A methionine, flanked by lysines and small hydrophobic side chains on one helix, sits at the centre of this site on actophorin from Lingula unguis. The binder is a 70-residue miniprotein. All structures and binding effects here, however reasonable they look, are computed rather than measured.

Target sequence: MSSMSGIKILPNVLEQYEKLQKKHELKYIIFKIGTPEGGKDDVIYVDCAEPSADKSQEEHYDDFLKKLQEKPGEGRYAVFDFDCGDNAVKIVFIAWVPDGIKVKQKMLYASSKEAIKAKLDGIKVYIQASDSSEITEEAVRAKCLEKSYR

Starting binder: SIAKKIGINLELLMEEIGYEPLIMFEKNAKEFGVSEKELDDIYAKLWNSANGDKESYQELQKIADEYLNQ

The two are predicted to dock like this:
Amino acid sequence: MSSMSGIKILPNVLEQYEKLQKKHELKYIIFKIGTPEGGKDDVIYVDCAEPSADKSQEEHYDDFLKKLQEKPGEGRYAVFDFDCGDNAVKIVFIAWVPDGIKVKQKMLYASSKEAIKAKLDGIKVYIQASDSSEITEEAVRAKCLEKSYR
Amino acid sequence: SIAKKIGINLELLMEEIGYEPLIMFEKNAKEFGVSEKELDDIYAKLWNSANGDKESYQELQKIADEYLNQ
Repeated sequence: MSSMSGIKILPNVLEQYEKLQKKHELKYIIFKIGTPEGGKDDVIYVDCAEPSADKSQEEHYDDFLKKLQEKPGEGRYAVFDFDCGDNAVKIVFIAWVPDGIKVKQKMLYASSKEAIKAKLDGIKVYIQASDSSEITEEAVRAKCLEKSYR
Repeated sequence: SIAKKIGINLELLMEEIGYEPLIMFEKNAKEFGVSEKELDDIYAKLWNSANGDKESYQELQKIADEYLNQ
């Protein structure tokens, strides 16, 4: 029961991630745990994916935060192709698990995090957040700028 | 027995909150007739235990033993 034990991850998750990672066609992707229409079991699937557009990172990130927090009783996973400045772009993974959601939901996201992380190669920054102050653009930029040799 | 399965699921979850033990615990607990209140209490203890709360861990062990000895 090695890498295949755990929650199922729909193939579109990796398909969309490759558009972000390899093709730079997407700025961010938000994933959720749930039963998609017509499904029987909880899976990880794509909630939304935002194409790269000719707008500032601030505009993209503000939209991302709005989408990420749109359902206050639910957690999410997300990746963002984050411009750290000085032509350094890093893929940031966020596990968004607000304090106020049901404990079963917290445990579902905690127990599934390693499964989705294993599918998503090339992530440079990992953030676990339960409060919106931990996922501001400034907070994420600070994580991106931390020296890896530390 | 279902009770024994619940105890086994719970001991696994006390070591690490894994997806399969969590799903099987909930399935077996509901089949056995565990109330939503008791489920919520157990979930809270599991979460607190995973975050280092030793009192919650000890309470979970008592609960698991109770199920294992039915």

At the start, binder residues I17 (in a loop), L22 (helix 2), and Y43, L46 and W47 (helix 3) surround that methionine, target M107. On binder helix 2, Y19 lies against target G6, I7 and L108, and E26 forms a salt bridge with target K104. Each step makes replacements in the template, meaning the best binder so far.

Step 1, L22Q/L46I, is predicted to weaken binding. Both positions still touch target M107, and Q22 adds a hydrogen bond to the backbone of target K104. However, binder W47 loses target A110, and binder K30 comes near the like-charged K104. Burying a polar amide may be costly, though the two replacements cannot be separated.

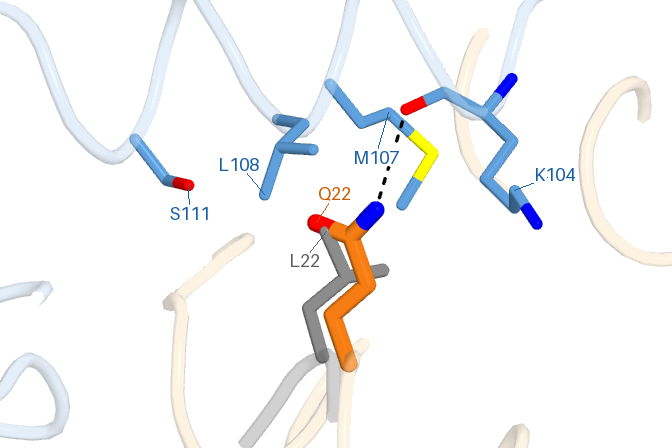
L22Q beside target K104, M107, L108 and S111, with the old side chain in gray, the new one in orange and target residues in blue. These views use one predicted model apiece and draw its polar contacts as dashes; the text follows the consensus of the predictions, so the two can differ.

Step 2, I17L, scores below the template. Either isomer rests on target M107 from the binder's loop, so the contacts do not explain the drop. Isoleucine's branch close to the backbone may simply fit this spot better.

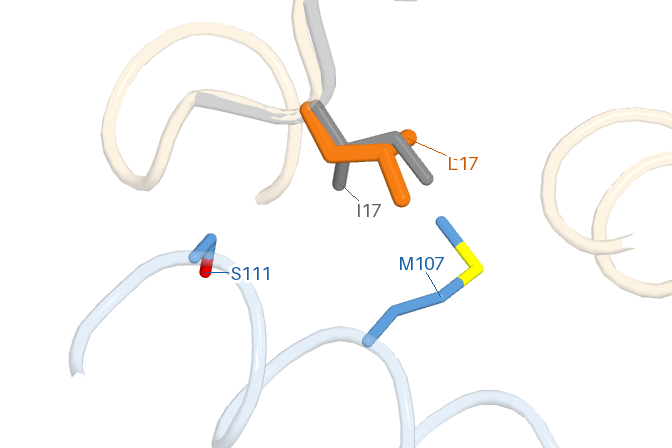
I17L with target M107 and S111.

In step 3, L22V/W47Q is expected to reduce affinity sharply. The variant cannot be placed reliably on the target. In the template, the W47 indole spans target V103, K106, M107 and A110. Glutamine probably cannot cover that patch, while valine shortens another side chain that reaches M107.

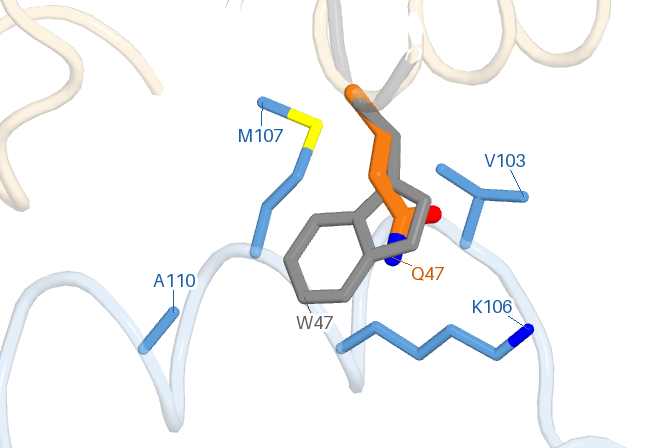
W47Q facing target V103, K106, M107 and A110.

Step 4, A44F/W47Y, is inferior by the score. Binder A44, on helix 3, only grazes target V103, and the variant's binding mode is uncertain. Phenylalanine may crowd this edge, or tyrosine may cover less of the target than tryptophan does.

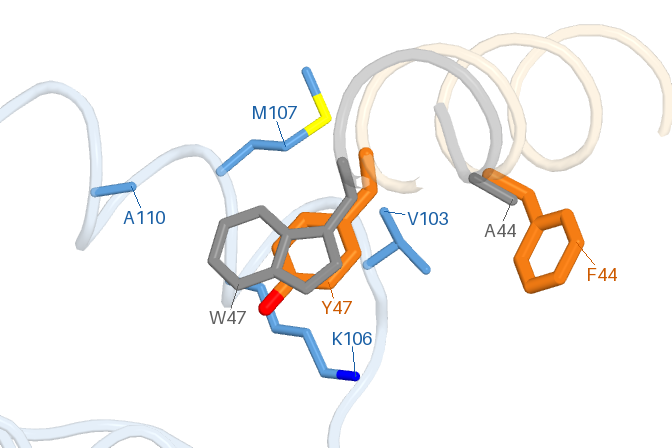
W47Y and A44F near target V103, K106, M107 and A110.

With L46K in step 5, predicted binding is reduced. Lysine keeps leucine's contact with target M107, and binder L13 now meets the methionine too. The loss may therefore come from the chemistry of the contact, with a charged, flexible side chain entering a hydrophobic cluster.

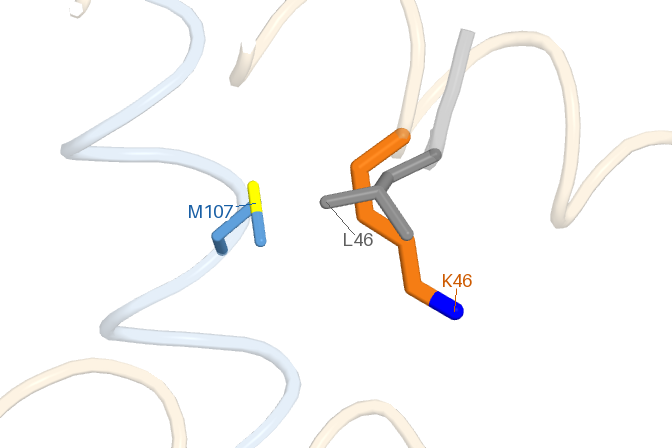
L46K next to target M107.

Step 6, L22I, is predicted to strengthen binding. Leucine touches only target M107, whereas isoleucine also reaches target L108, although binder L46 slips off M107. Moving the branch appears to suit these two adjacent nonpolar side chains while keeping the same volume. This variant becomes the template.

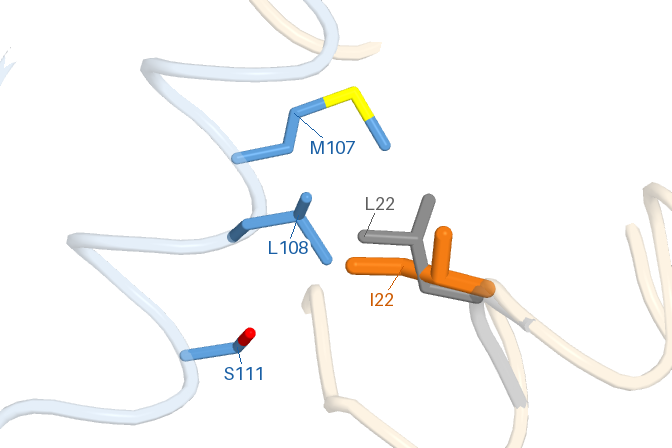
L22I with target M107, L108 and S111.

Step 7, G18M/E26P, scores far below the new template. Binder G18, in the loop, just brushes target S111, while E26 leans on target K104 and pairs with its charge. No dependable complex emerges for the variant. Proline removes the acid and probably disturbs helix 2, and losing glycine may also strain the loop.

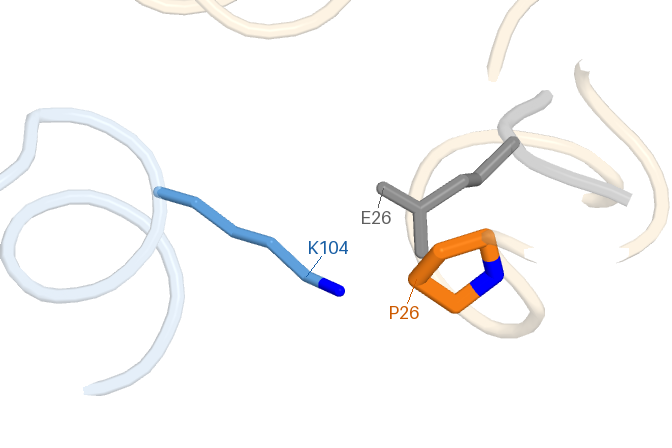
E26P and target K104, with the variant overlaid on the template's pose.

In step 8, E26D is expected to enhance affinity. The shorter acid keeps both the packing and the salt bridge with target K104. Elsewhere, binder D40 gains a salt bridge with target K102 and binder L46 returns to target M107, although binder K30 approaches the positive K104. Aspartate plausibly lets the helices settle into a better overall fit. The template now carries L22I/E26D.

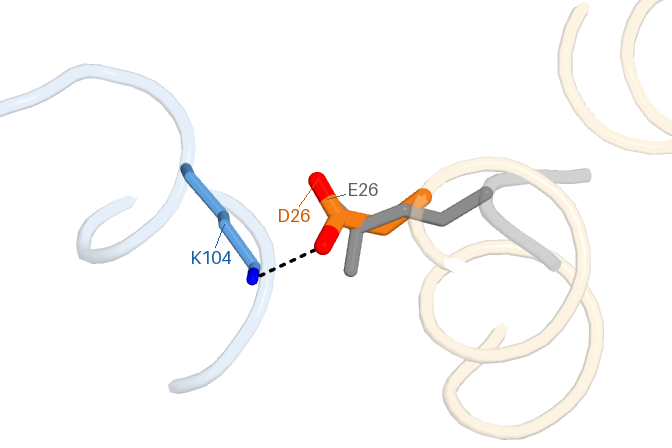
E26D beside target K104.

Step 9, D40R, is predicted to weaken binding greatly. The helix 3 aspartate that pairs with target K102 becomes a positive residue, and the binder no longer has a well-defined placement. Turning attraction into repulsion beside a lysine-rich surface is the likely cause.

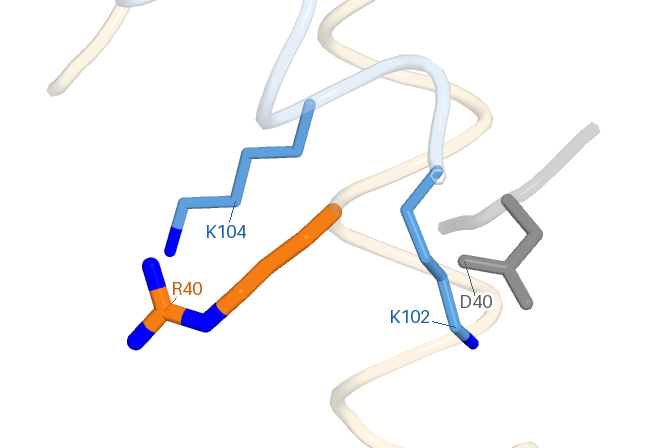
D40R near target K102 and K104, superimposed on the template's pose.

Step 10, I17V/I22A, is far inferior by the score. Both isoleucines meet target M107 in the template, and I22 also meets target L108. The variant's contacts are too uncertain to read, but trimming both side chains would be expected to leave gaps around the methionine.

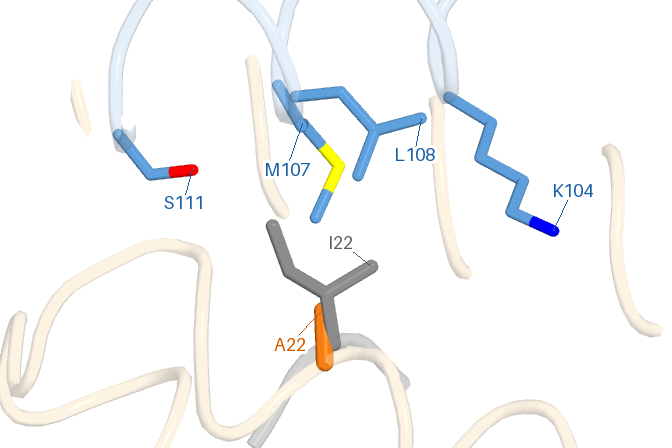
I22A laid onto the template's pose, with target K104, M107, L108 and S111.

For Y43W/W47M in step 11, predicted binding is much reduced. Binder W43 touches the same target residues as the tyrosine: V103, K104 and M107. Binder M47 retains target V103 and K106 but gives up M107 and A110. That lost coverage is a plausible cause, though extra bulk at position 43 may contribute.

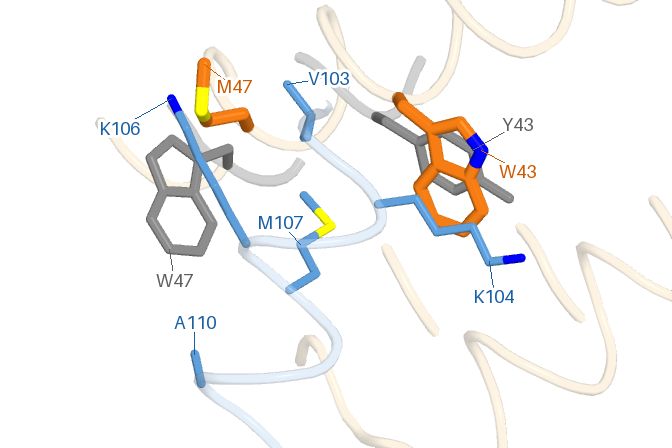
W47M and Y43W against target V103, K104, K106, M107 and A110.

Step 12, L46Y, is expected to reduce affinity substantially. Leucine sits against target M107, whereas the tyrosine variant yields no trustworthy arrangement. A large, rigid ring with a polar tip may not fit among the binder side chains already gathered there.

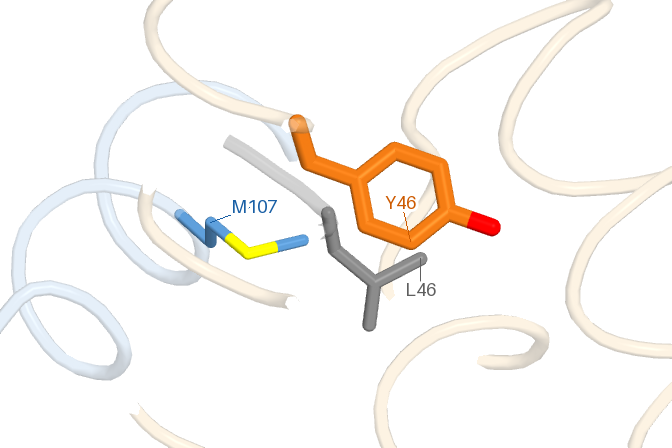
L46Y beside target M107.

In step 13, I17M/D40A scores far below the template. Alanine cannot keep the salt bridge to target K102, and a flexible chain replaces the branched one on target M107. With the variant's placement unresolved, either replacement or both could be responsible.

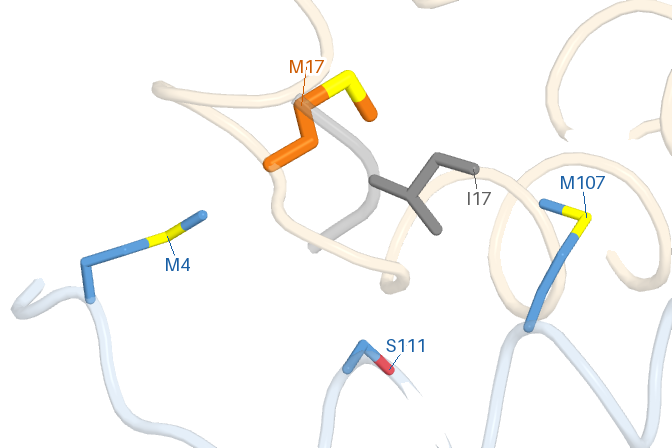
I17M with target M4, M107 and S111, overlaid on the template's pose.

Step 14, Y19H, is predicted to weaken binding. In the current template, tyrosine lies on target G6, I7 and L108 and hydrogen-bonds to the backbone of target D42. Histidine keeps I7 and L108, trades G6 for packing against target S5 and D42, and makes a hydrogen bond to D42 and a backbone hydrogen bond with target S111. These polar contacts apparently do not make up for a smaller, less hydrophobic ring.

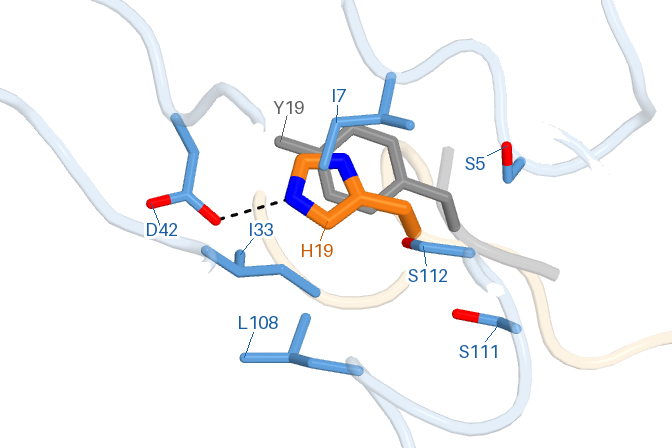
Y19H among target S5, I7, D42, L108 and S111.

With Y19F/K30H in step 16's place in the series still to come, I22Y/W47Q, which is step 15, is far inferior by the score. It puts a bulky ring where isoleucine fits against target M107 and L108, and removes the indole lying across target V103, K106, M107 and A110. No reliable complex is modelled. Crowding at one position and lost coverage at the other are both possible.

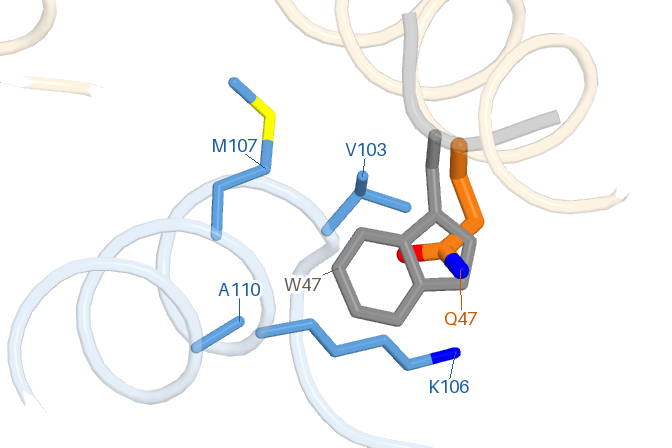
W47Q superimposed on the template's pose, with target V103, K106, M107 and A110.

Step 16, Y19F/K30H, leaves predicted binding essentially unchanged. Phenylalanine loses the hydrogen bond to target D42 but rests against that residue and keeps target G6, I7 and L108. On helix 2, H30 makes no lasting target contact, removing the like-charge encounter with target K104, while binder E36 loses a salt bridge to target K102. Gains and losses may cancel, and neither replacement is kept.

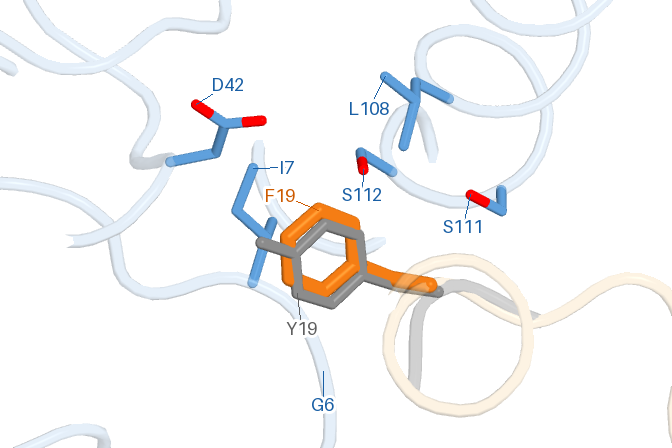
Y19F with target G6, I7, D42 and L108.

Step 17, G18K/Y19F, is superior by the score. Binder F19 again exchanges the hydrogen bond for packing against target D42, and K18, like the glycine, only skims target S111. The contacts do not show why this pair fares better than the previous one, and neither replacement is tested alone. Both enter the template.

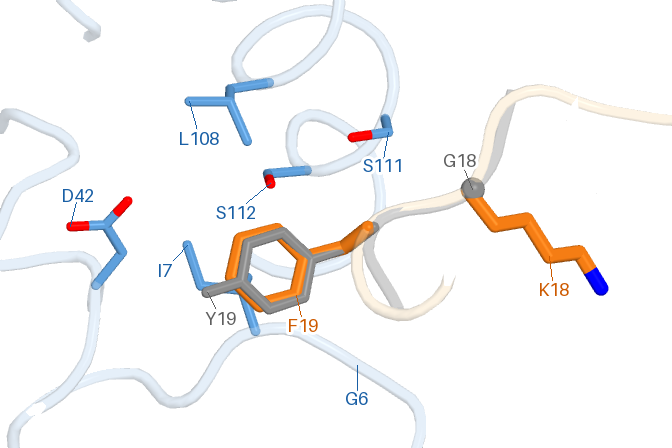
Y19F and G18K near target G6, I7, D42, L108 and S111.

After K30R in step 18, predicted binding is about the same. Arginine, like lysine, holds a positive charge close to target K104, so the electrostatics probably change little. The template keeps K30.

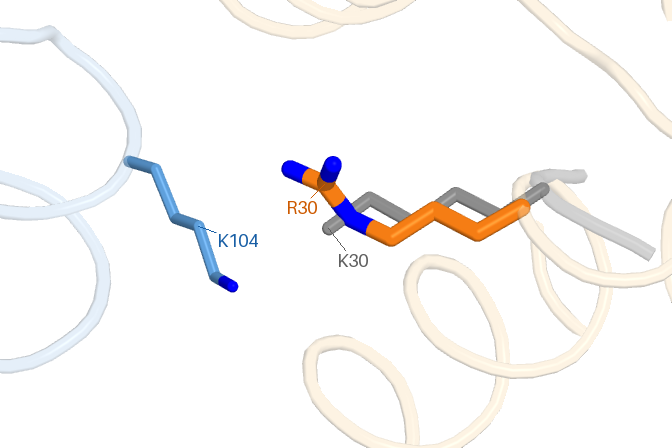
K30R beside target K104.

The best design comes from step 17. It carries G18K/Y19F/L22I/E26D, scores far above the starting binder and has a confidently predicted interface.

Final binder: SIAKKIGINLELLMEEIKFEPIIMFDKNAKEFGVSEKELDDIYAKLWNSANGDKESYQELQKIADEYLNQ

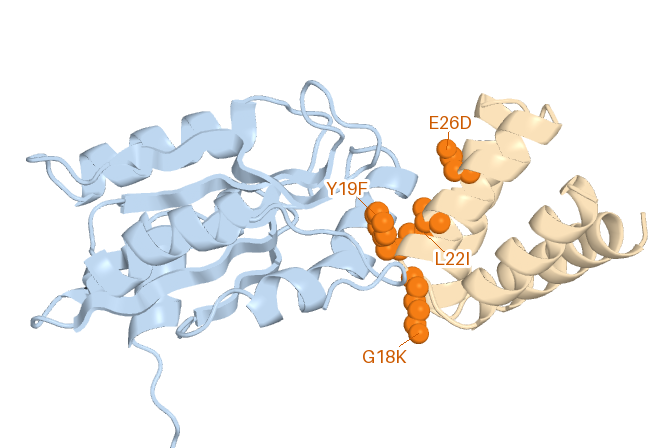
The final complex, with the target in pale blue, the binder in pale orange and the side chains that differ from the start as orange spheres.

Against this target, the predictions favor a closely fitted hydrophobic cup around target M107, built from binder I17, I22, Y43, L46 and W47. Shape matters within it: isoleucine scores above leucine at both 17 and 22, and leucine above lysine or tyrosine at 46. Y43 and W47 supply broad aromatic faces along the target helix. Every variant lacking W47 scores lower, although each also carries a second replacement. At binder position 19, a six-membered aromatic ring suits target G6, I7 and L108, and its hydroxyl appears dispensable.

Around this core, the predictions favor acids facing the target's lysines: binder D26, in preference to glutamate, at K104, and binder D40 and E36 at K102. They argue against a positive charge at binder position 40 or 46, tyrosine at 46 and histidine at 19. On the weaker evidence of paired replacements, it is also best to avoid proline in helix 2, smaller side chains at 47, and small, polar or bulky residues at 22.